Scientist: Which surface of the target does this minibinder cover?

Colleague: A mostly helical patch of ribosomal RNA small subunit methyltransferase A from Lygus hesperus, mixing aromatic, aliphatic and positively charged side chains. The structures and binding effects are all computed, and none has been tested experimentally.

Scientist: Here is the target: MTYRHLLFMQQRLMAQLRLGYKDKFSLYVDKKRHVIDCTALCMSCNRLEQETLGHFILLCPIYKPYRLHYLQRFVPESCTIPAERVDSTMLDLLNCSDDLDKVAAICRYVRSALRLRSFSLNE

And the starting binder, our first baseline: SRERRARRLAKKVPIPNPEAFERGVLLFMKVAGGSSPETDAELLRLFKELGDEGFEKIIAVYMEVLSQ

Modelled complex:
Amino acid sequence: MTYRHLLFMQQRLMAQLRLGYKDKFSLYVDKKRHVIDCTALCMSCNRLEQETLGHFILLCPIYKPYRLHYLQRFVPESCTIPAERVDSTMLDLLNCSDDLDKVAAICRYVRSALRLRSFSLNE
Amino acid sequence: SRERRARRLAKKVPIPNPEAFERGVLLFMKVAGGSSPETDAELLRLFKELGDEGFEKIIAVYMEVLSQ
Repeated sequence: MTYRHLLFMQQRLMAQLRLGYKDKFSLYVDKKRHVIDCTALCMSCNRLEQETLGHFILLCPIYKPYRLHYLQRFVPESCTIPAERVDSTMLDLLNCSDDLDKVAAICRYVRSALRLRSFSLNE
Repeated sequence: SRERRARRLAKKVPIPNPEAFERGVLLFMKVAGGSSPETDAELLRLFKELGDEGFEKIIAVYMEVLSQ
């Protein structure tokens, strides 16, 4: 896979993250469509929280090691994000048009977290 | 136990720093199950030491443990 093809695939995933934000979102990763219903509870954790994009990326404790590895520089785990700041924190995170390192980090987080999610749901 | 199986599987992985790797696997599982700021900081340090290759291998061990 060439560098330009990798950048295209990552920008496409970023566009999907920006569009699929509200009631449910579809993400295409590794030739697979992942659909997350934001009105349903997250089946991965015990917090009884809806599986919103904000929950999936910023809050779900199951994916915390992935956030530590990929996202710590951008959204440190040392601070609790209050519920009223989750949406603005997500918008700030996704506002990264020219920051290729940040785009790659977000896309690698999403890919890795979706692999675990798919594994857990198929069991 | 899952911890005992994780240690056994981690020891089979060829990697330059096997002690850091095994500890990384165990802390990864602990943080994914619930953790403290001290545990988070230690895991982050191990991720920096082990790099992307080590991180991917930790995930492989973790998912193999969950497959049982």

Is a mutant with the binder swaps p.Phe55Asn and p.Met63Leu predicted to bind more weakly or more strongly?

Colleague: Far more weakly, most likely. In the binder's fourth helix, Phe55 lies against target Tyr66, His69 and Tyr70, and Met63 against target Phe119. The mutant has no reliable docking. Small, polar asparagine may suit that aromatic cluster poorly, but either swap could be responsible.

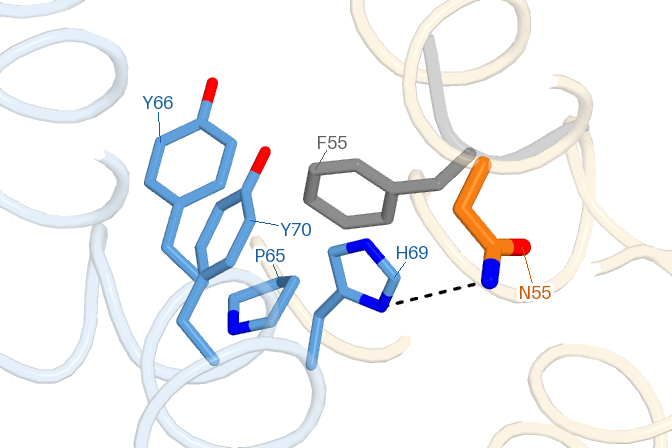
The p.Phe55Asn site beside target Pro65, Tyr66, His69 and Tyr70, with the old side chain gray, the new one orange and target residues blue. These views use one predicted model apiece and draw its polar contacts as dashes; a bond that most other predictions lack is treated as absent in the text.

Scientist: How does p.Glu56Thr affect recognition of the target?

Colleague: Predicted recognition suffers. Glu56 hydrogen-bonds to target Tyr70, whereas the shorter threonine bonds to Tyr66 and Arg115. The binder shifts, and its Val31 and Ala32 leave target Pro65, which may outweigh the new contacts.

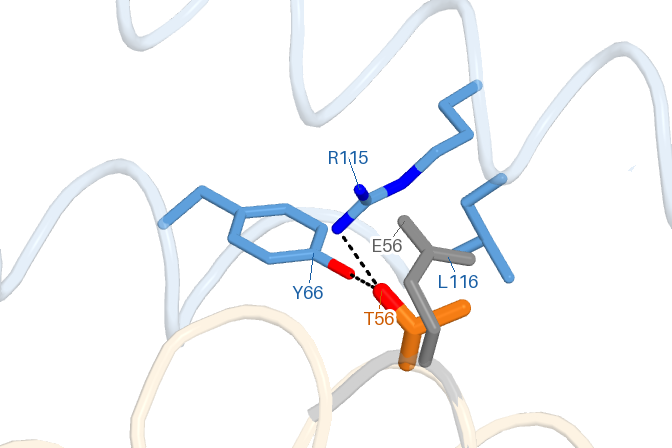
The p.Glu56Thr swap near target Tyr66, Arg115 and Leu116, with the old binder laid onto the new pose.

Scientist: Would p.Gly34Arg be a step backward?

Colleague: No, a predicted step forward, and it becomes the baseline. Neither residue at this loop position touches the target steadily. Binder Leu43 gains contact with target Pro65, so any benefit seems indirect.

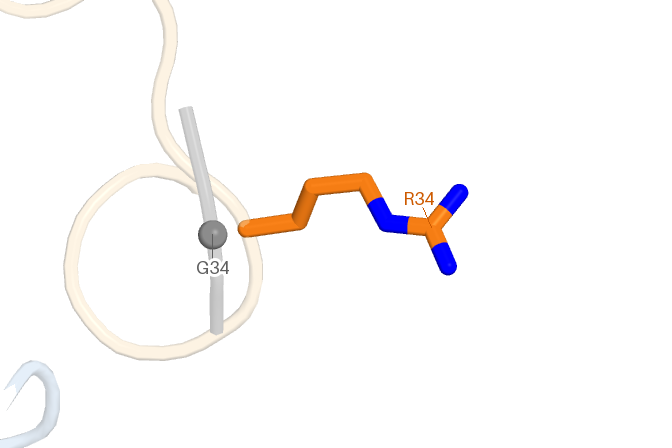
The p.Gly34Arg swap, with no target residue close enough to draw.

Scientist: Is predicted binding weaker or stronger with p.Met63Phe?

Colleague: Stronger, most likely, so we keep it. Methionine meets only target Phe119, while phenylalanine also reaches Arg115 and Leu116. The broad ring probably covers that patch more fully.

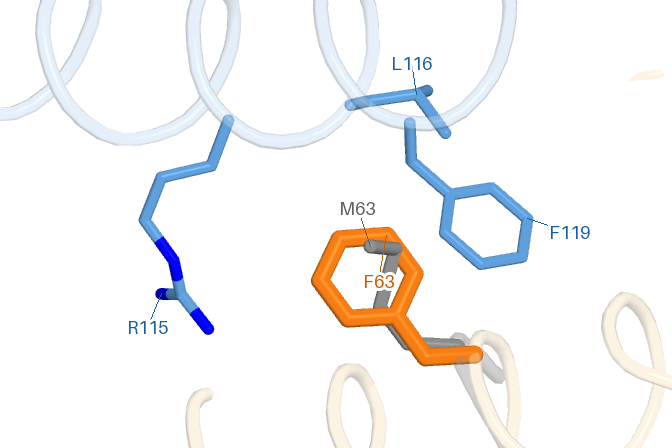
The p.Met63Phe swap beside target Arg115, Leu116 and Phe119.

Scientist: What do p.Asp40Glu and p.Asp52Gln together do to recognition?

Colleague: It suffers badly in the model, which finds no dependable pose. In the baseline, binder Asp40 forms a salt bridge with target Lys64 and touches Leu68, while Asp52 hydrogen-bonds to target His69. Both swaps lengthen a polar side chain, but their effects can't be separated here.

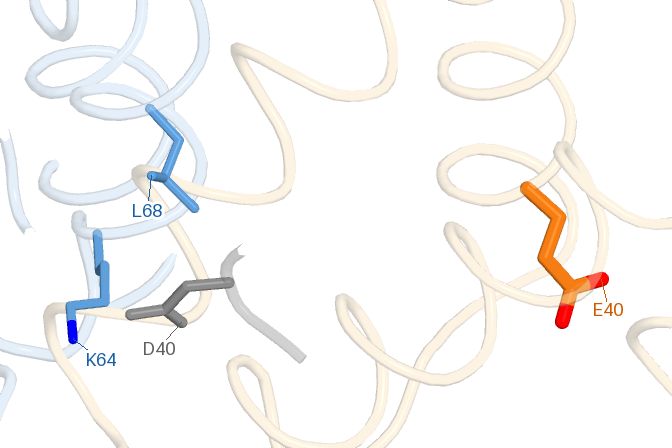
The p.Asp40Glu swap near target Lys64 and Leu68, laid onto the baseline pose.

Scientist: Would p.Phe55Tyr with p.Leu66Phe set the binder back?

Colleague: Yes, predicted binding worsens sharply, with no trustworthy docking. Position 55 gains a hydroxyl at the target's aromatic cluster, and binder Leu66, which rests on target Phe119, gains bulk. Either might crowd the interface.

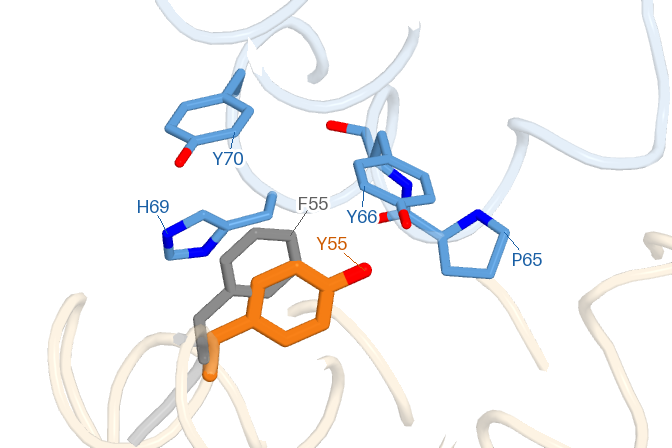
The p.Phe55Tyr swap near target Pro65, Tyr66, His69 and Tyr70, laid onto the baseline pose.

Scientist: Is the p.Ala32Val mutant expected to bind more weakly than the baseline, or more strongly?

Colleague: Much more weakly, most likely. Ala32, in the binder's second helix, sits against target Pro65. Valine adds only a little branched bulk, yet no convincing pose emerges, and the contacts don't explain why.

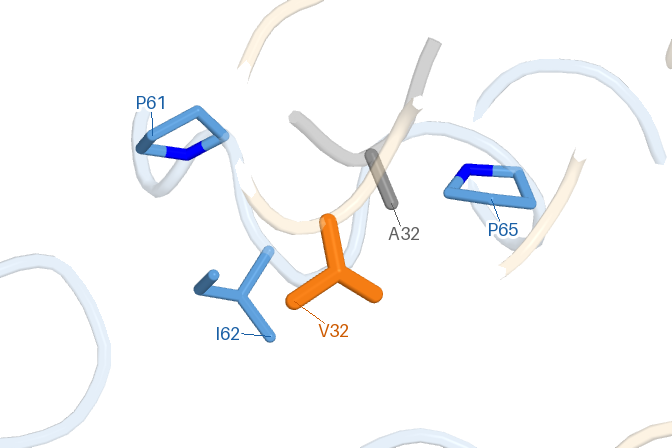
The p.Ala32Val swap beside target Pro61, Ile62 and Pro65.

Scientist: How does recognition respond to p.Leu44Val with p.Glu56Lys?

Colleague: It is predicted to fall steeply, leaving the docking uncertain. Binder Leu44 touches target Gln72, and Glu56 now pairs with target Arg115 as well as Tyr70. Lysine could repel that arginine, though shortening Leu44 may also matter.

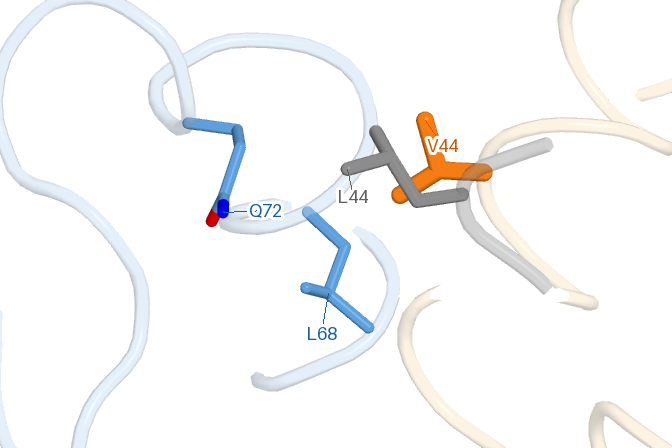
The p.Leu44Val swap beside target Leu68 and Gln72.

Scientist: Are p.Ile59Met and p.Leu66Asn a step backward?

Colleague: Yes, a large one in the prediction, with no credible pose. Binder Ile59 leans on target Tyr66, and binder Leu66 on target Phe119. Methionine is more flexible and asparagine polar, so either could loosen that packing.

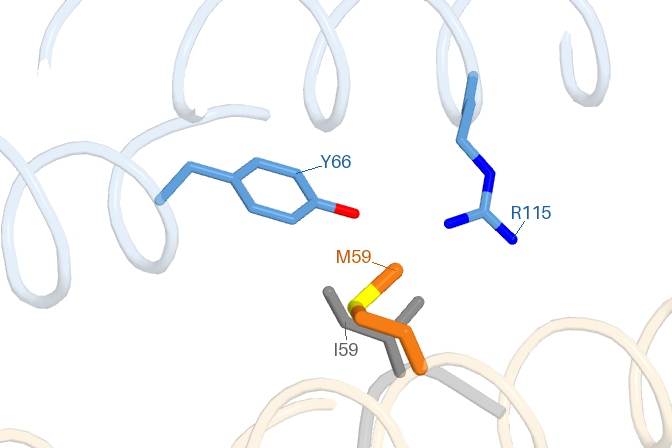
The p.Ile59Met swap beside target Tyr66 and Arg115.

Scientist: Does pairing p.Ala32Val with p.Ile59Asp weaken or strengthen modelled binding?

Colleague: It most likely strengthens it, and both swaps enter the baseline. Val32 adds target Ile62 to its Pro65 contact. Asp59 still lies against target Tyr66, but also hydrogen-bonds to it and forms a salt bridge with Arg115. Since valine alone fared badly, aspartate probably makes the difference, although it is never tried alone.

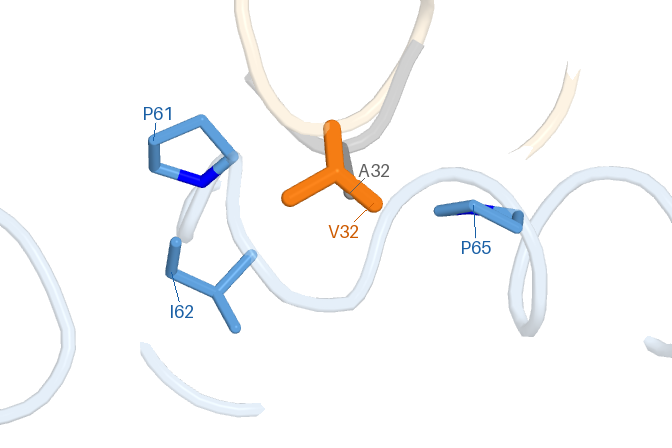
The p.Ala32Val swap near target Pro61, Ile62 and Pro65.

Scientist: What happens to recognition with p.Asp40Glu and p.Asp59Lys?

Colleague: It suffers, according to the model. Glu40 keeps the contacts with target Lys64 and Leu68. Lys59 stays against target Tyr66 and bonds to Ser112, but gives up the Tyr66 hydrogen bond and the Arg115 salt bridge, a plausible cost. Binder Ser35 also loses target Lys64.

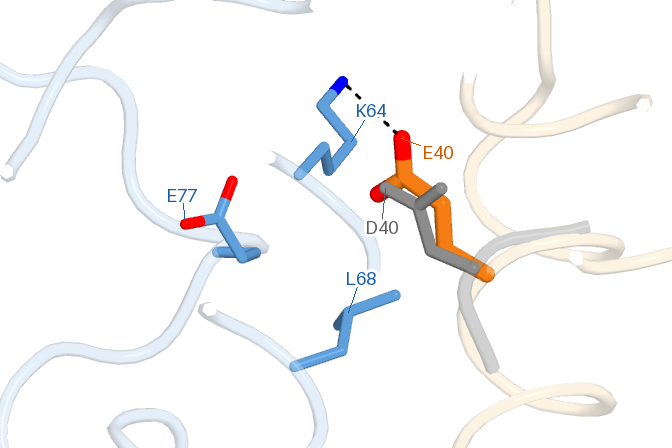
The p.Asp40Glu swap beside target Lys64, Leu68 and Glu77.

Scientist: Would p.Phe47Tyr be a step backward?

Colleague: No, the prediction is more like standing still, so the baseline stays. Phe47, in the binder's third helix, lies on target Pro65 and His69. Tyrosine bonds to the Pro65 backbone and touches Leu68 and His69, but binder Asp52 loses its His69 bond, perhaps cancelling the gain.

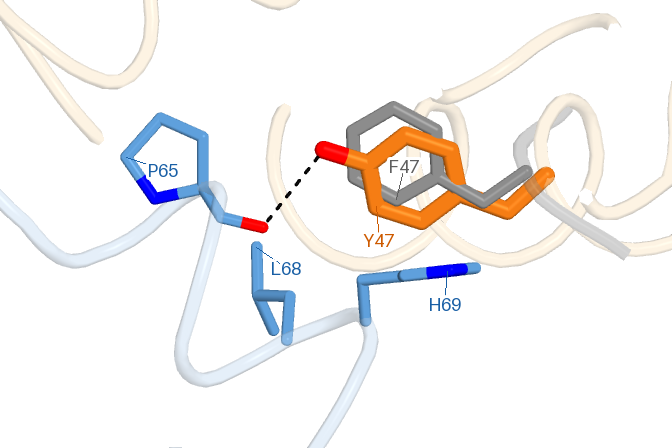
The p.Phe47Tyr swap beside target Pro65, Leu68 and His69.

Scientist: Is the prediction weaker or stronger with p.Val32Ile?

Colleague: Probably neither; predicted binding is roughly equal. Isoleucine touches target Ile62 and Pro65 just as valine does, so the extra carbon seems to buy nothing. Valine stays.

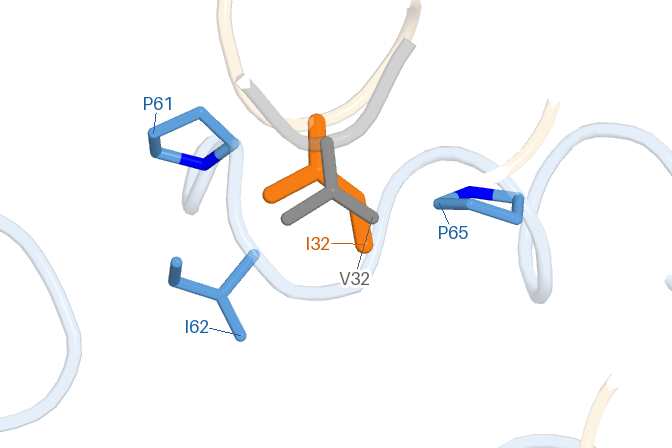
The p.Val32Ile swap beside target Pro61, Ile62 and Pro65.

Scientist: How well is the target recognised after p.Ser35Ala and p.Asp59Arg?

Colleague: Far less well, the model suggests. Alanine lacks Ser35's hydroxyl for bonding to target Lys64 and only grazes it. Arg59 touches target Tyr66 and bonds to Ser112, but puts positive charge beside Arg115 where the salt bridge was. The binder shifts, and both swaps may contribute.

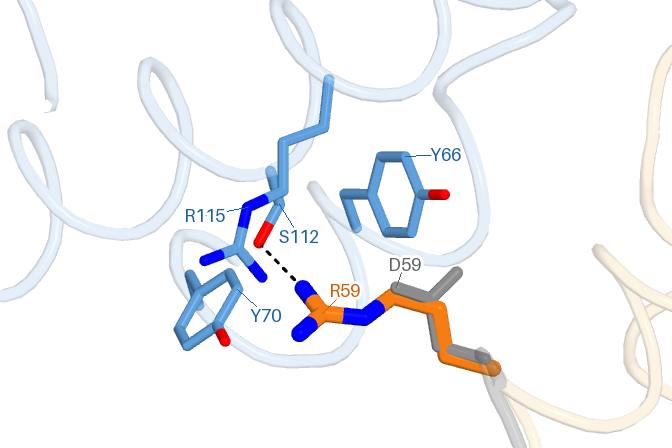
The p.Asp59Arg swap beside target Tyr66, Tyr70, Ser112 and Arg115.

Scientist: Does p.Asp52Gln alone set the binder back?

Colleague: No, predicted binding holds level, and we keep aspartate. Glutamine preserves the hydrogen bond to target His69 and extends to Tyr70, while binder Leu43 leaves target Pro65. Charge here appears dispensable on this baseline.

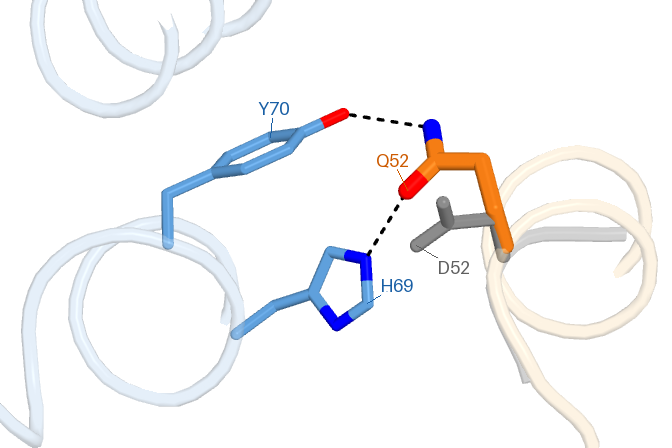
The p.Asp52Gln swap beside target His69 and Tyr70.

Scientist: With p.Leu44Ser and p.Phe63Arg, is the mutant predicted to bind more weakly or more strongly?

Colleague: Probably about equally, so neither is kept. Ser44 gives up target Gln72 and just brushes Leu68. Arg63 loses target Leu116 and Phe119 and lies against the like-charged Arg115. Binder Glu56 regains its bonds to target Tyr70 and Arg115, which may compensate.

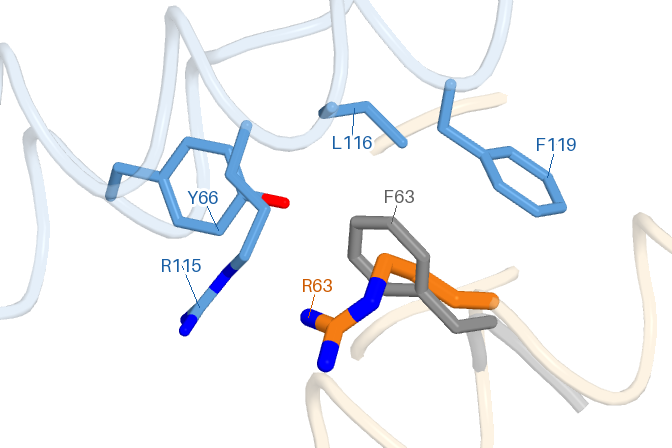
The p.Phe63Arg swap beside target Tyr66, Arg115, Leu116 and Phe119.

Scientist: What is the effect on recognition of p.Ser35Arg with p.Phe47Tyr?

Colleague: A severe predicted loss, with no reliable placement. Tyr47 alone was tolerated, which points to Arg35 or the combination. A long, positive side chain replaces the small serine that bonds to target Lys64, and may crowd or repel it.

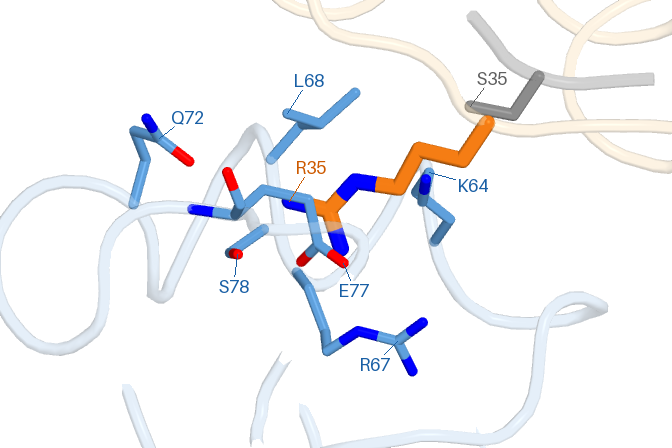
The p.Ser35Arg swap near target Lys64, Arg67, Leu68 and Glu77, laid onto the baseline pose.

Scientist: Would p.Phe55Gln and p.Phe63Tyr be a step backward?

Colleague: Yes, modelled binding worsens greatly, and the pose is unresolved. Glutamine removes the ring facing target Tyr66, His69 and Tyr70, while tyrosine adds a hydroxyl near target Leu116 and Phe119. Position 63 accepted arginine in another pairing, so I suspect position 55 more.

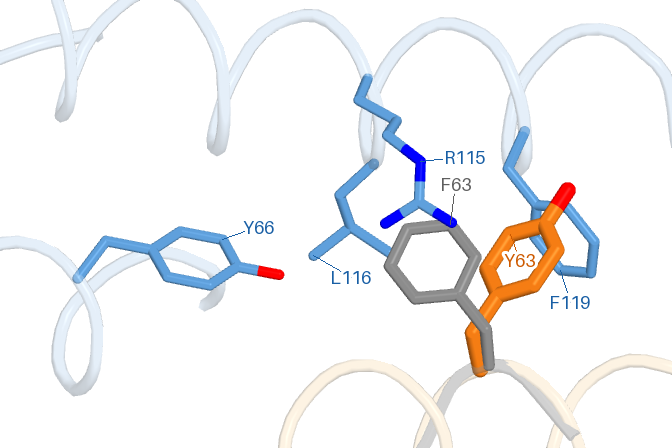
The p.Phe63Tyr swap near target Tyr66, Arg115, Leu116 and Phe119, laid onto the baseline pose.

Scientist: Is computed binding weaker or stronger with p.Phe28Leu and p.Asp52Glu?

Colleague: Weaker, most likely. Binder Phe28 spans target Pro65 and Tyr66, while leucine reaches only Pro65. Glu52 keeps the target His69 bond and adds Tyr70. Binder Val31 and Leu43 also come off Pro65, so reduced packing is a plausible cause.

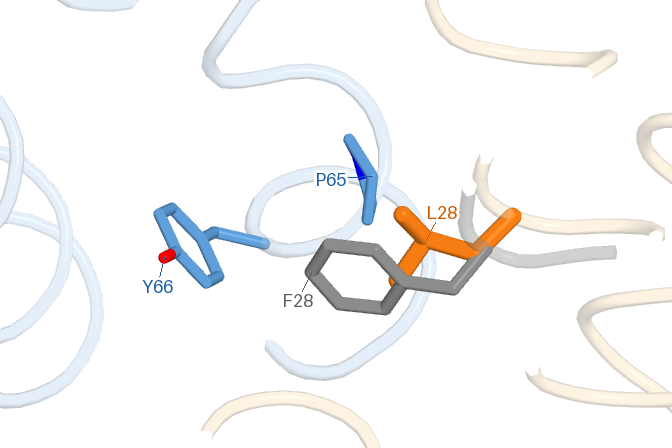
The p.Phe28Leu swap beside target Pro65 and Tyr66.

Scientist: Which design comes out best overall?

Colleague: The one carrying p.Ala32Val, p.Gly34Arg, p.Ile59Asp and p.Met63Phe, predicted to bind far better than the start, with a confidently modelled interface: SRERRARRLAKKVPIPNPEAFERGVLLFMKVVGRSSPETDAELLRLFKELGDEGFEKIDAVYFEVLSQ

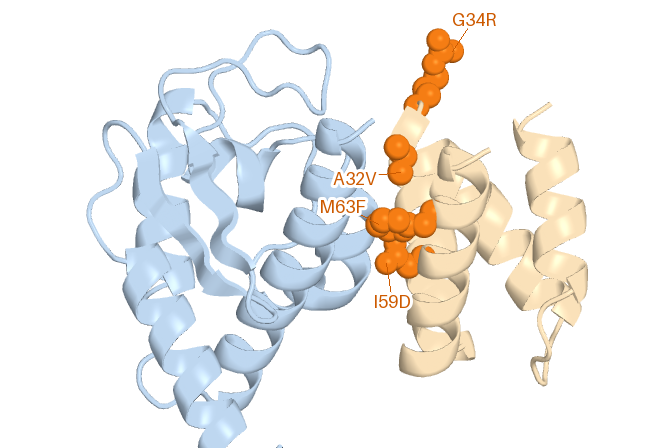
The final complex, with the target pale blue, the binder pale orange and side chains that differ from the start as orange spheres.

Scientist: So what does this target want from a binder?

Colleague: The predictions favor hydrophobic cover around target Pro65 and Tyr66, from binder Phe28, Val31, Val32, Leu43 and Phe47, with Val32 succeeding only alongside Asp59. They favor Phe55 against the target's aromatic cluster, though its replacements always came with another swap. Near target Phe119, they prefer phenylalanine to methionine at binder position 63, with Leu66 retained.

The target's positive residues appear to want acidic or small polar partners: binder Asp59 for Arg115, and binder Asp40 and Ser35 for Lys64. Binder position 52 suits a hydrogen-bonding partner for target His69, and arginine at 34 seems to help indirectly. The predictions argue against threonine at binder position 56 and, on the evidence of paired swaps, against positive charge at 35, 56 or 59 and losing the rings at 28 or 55.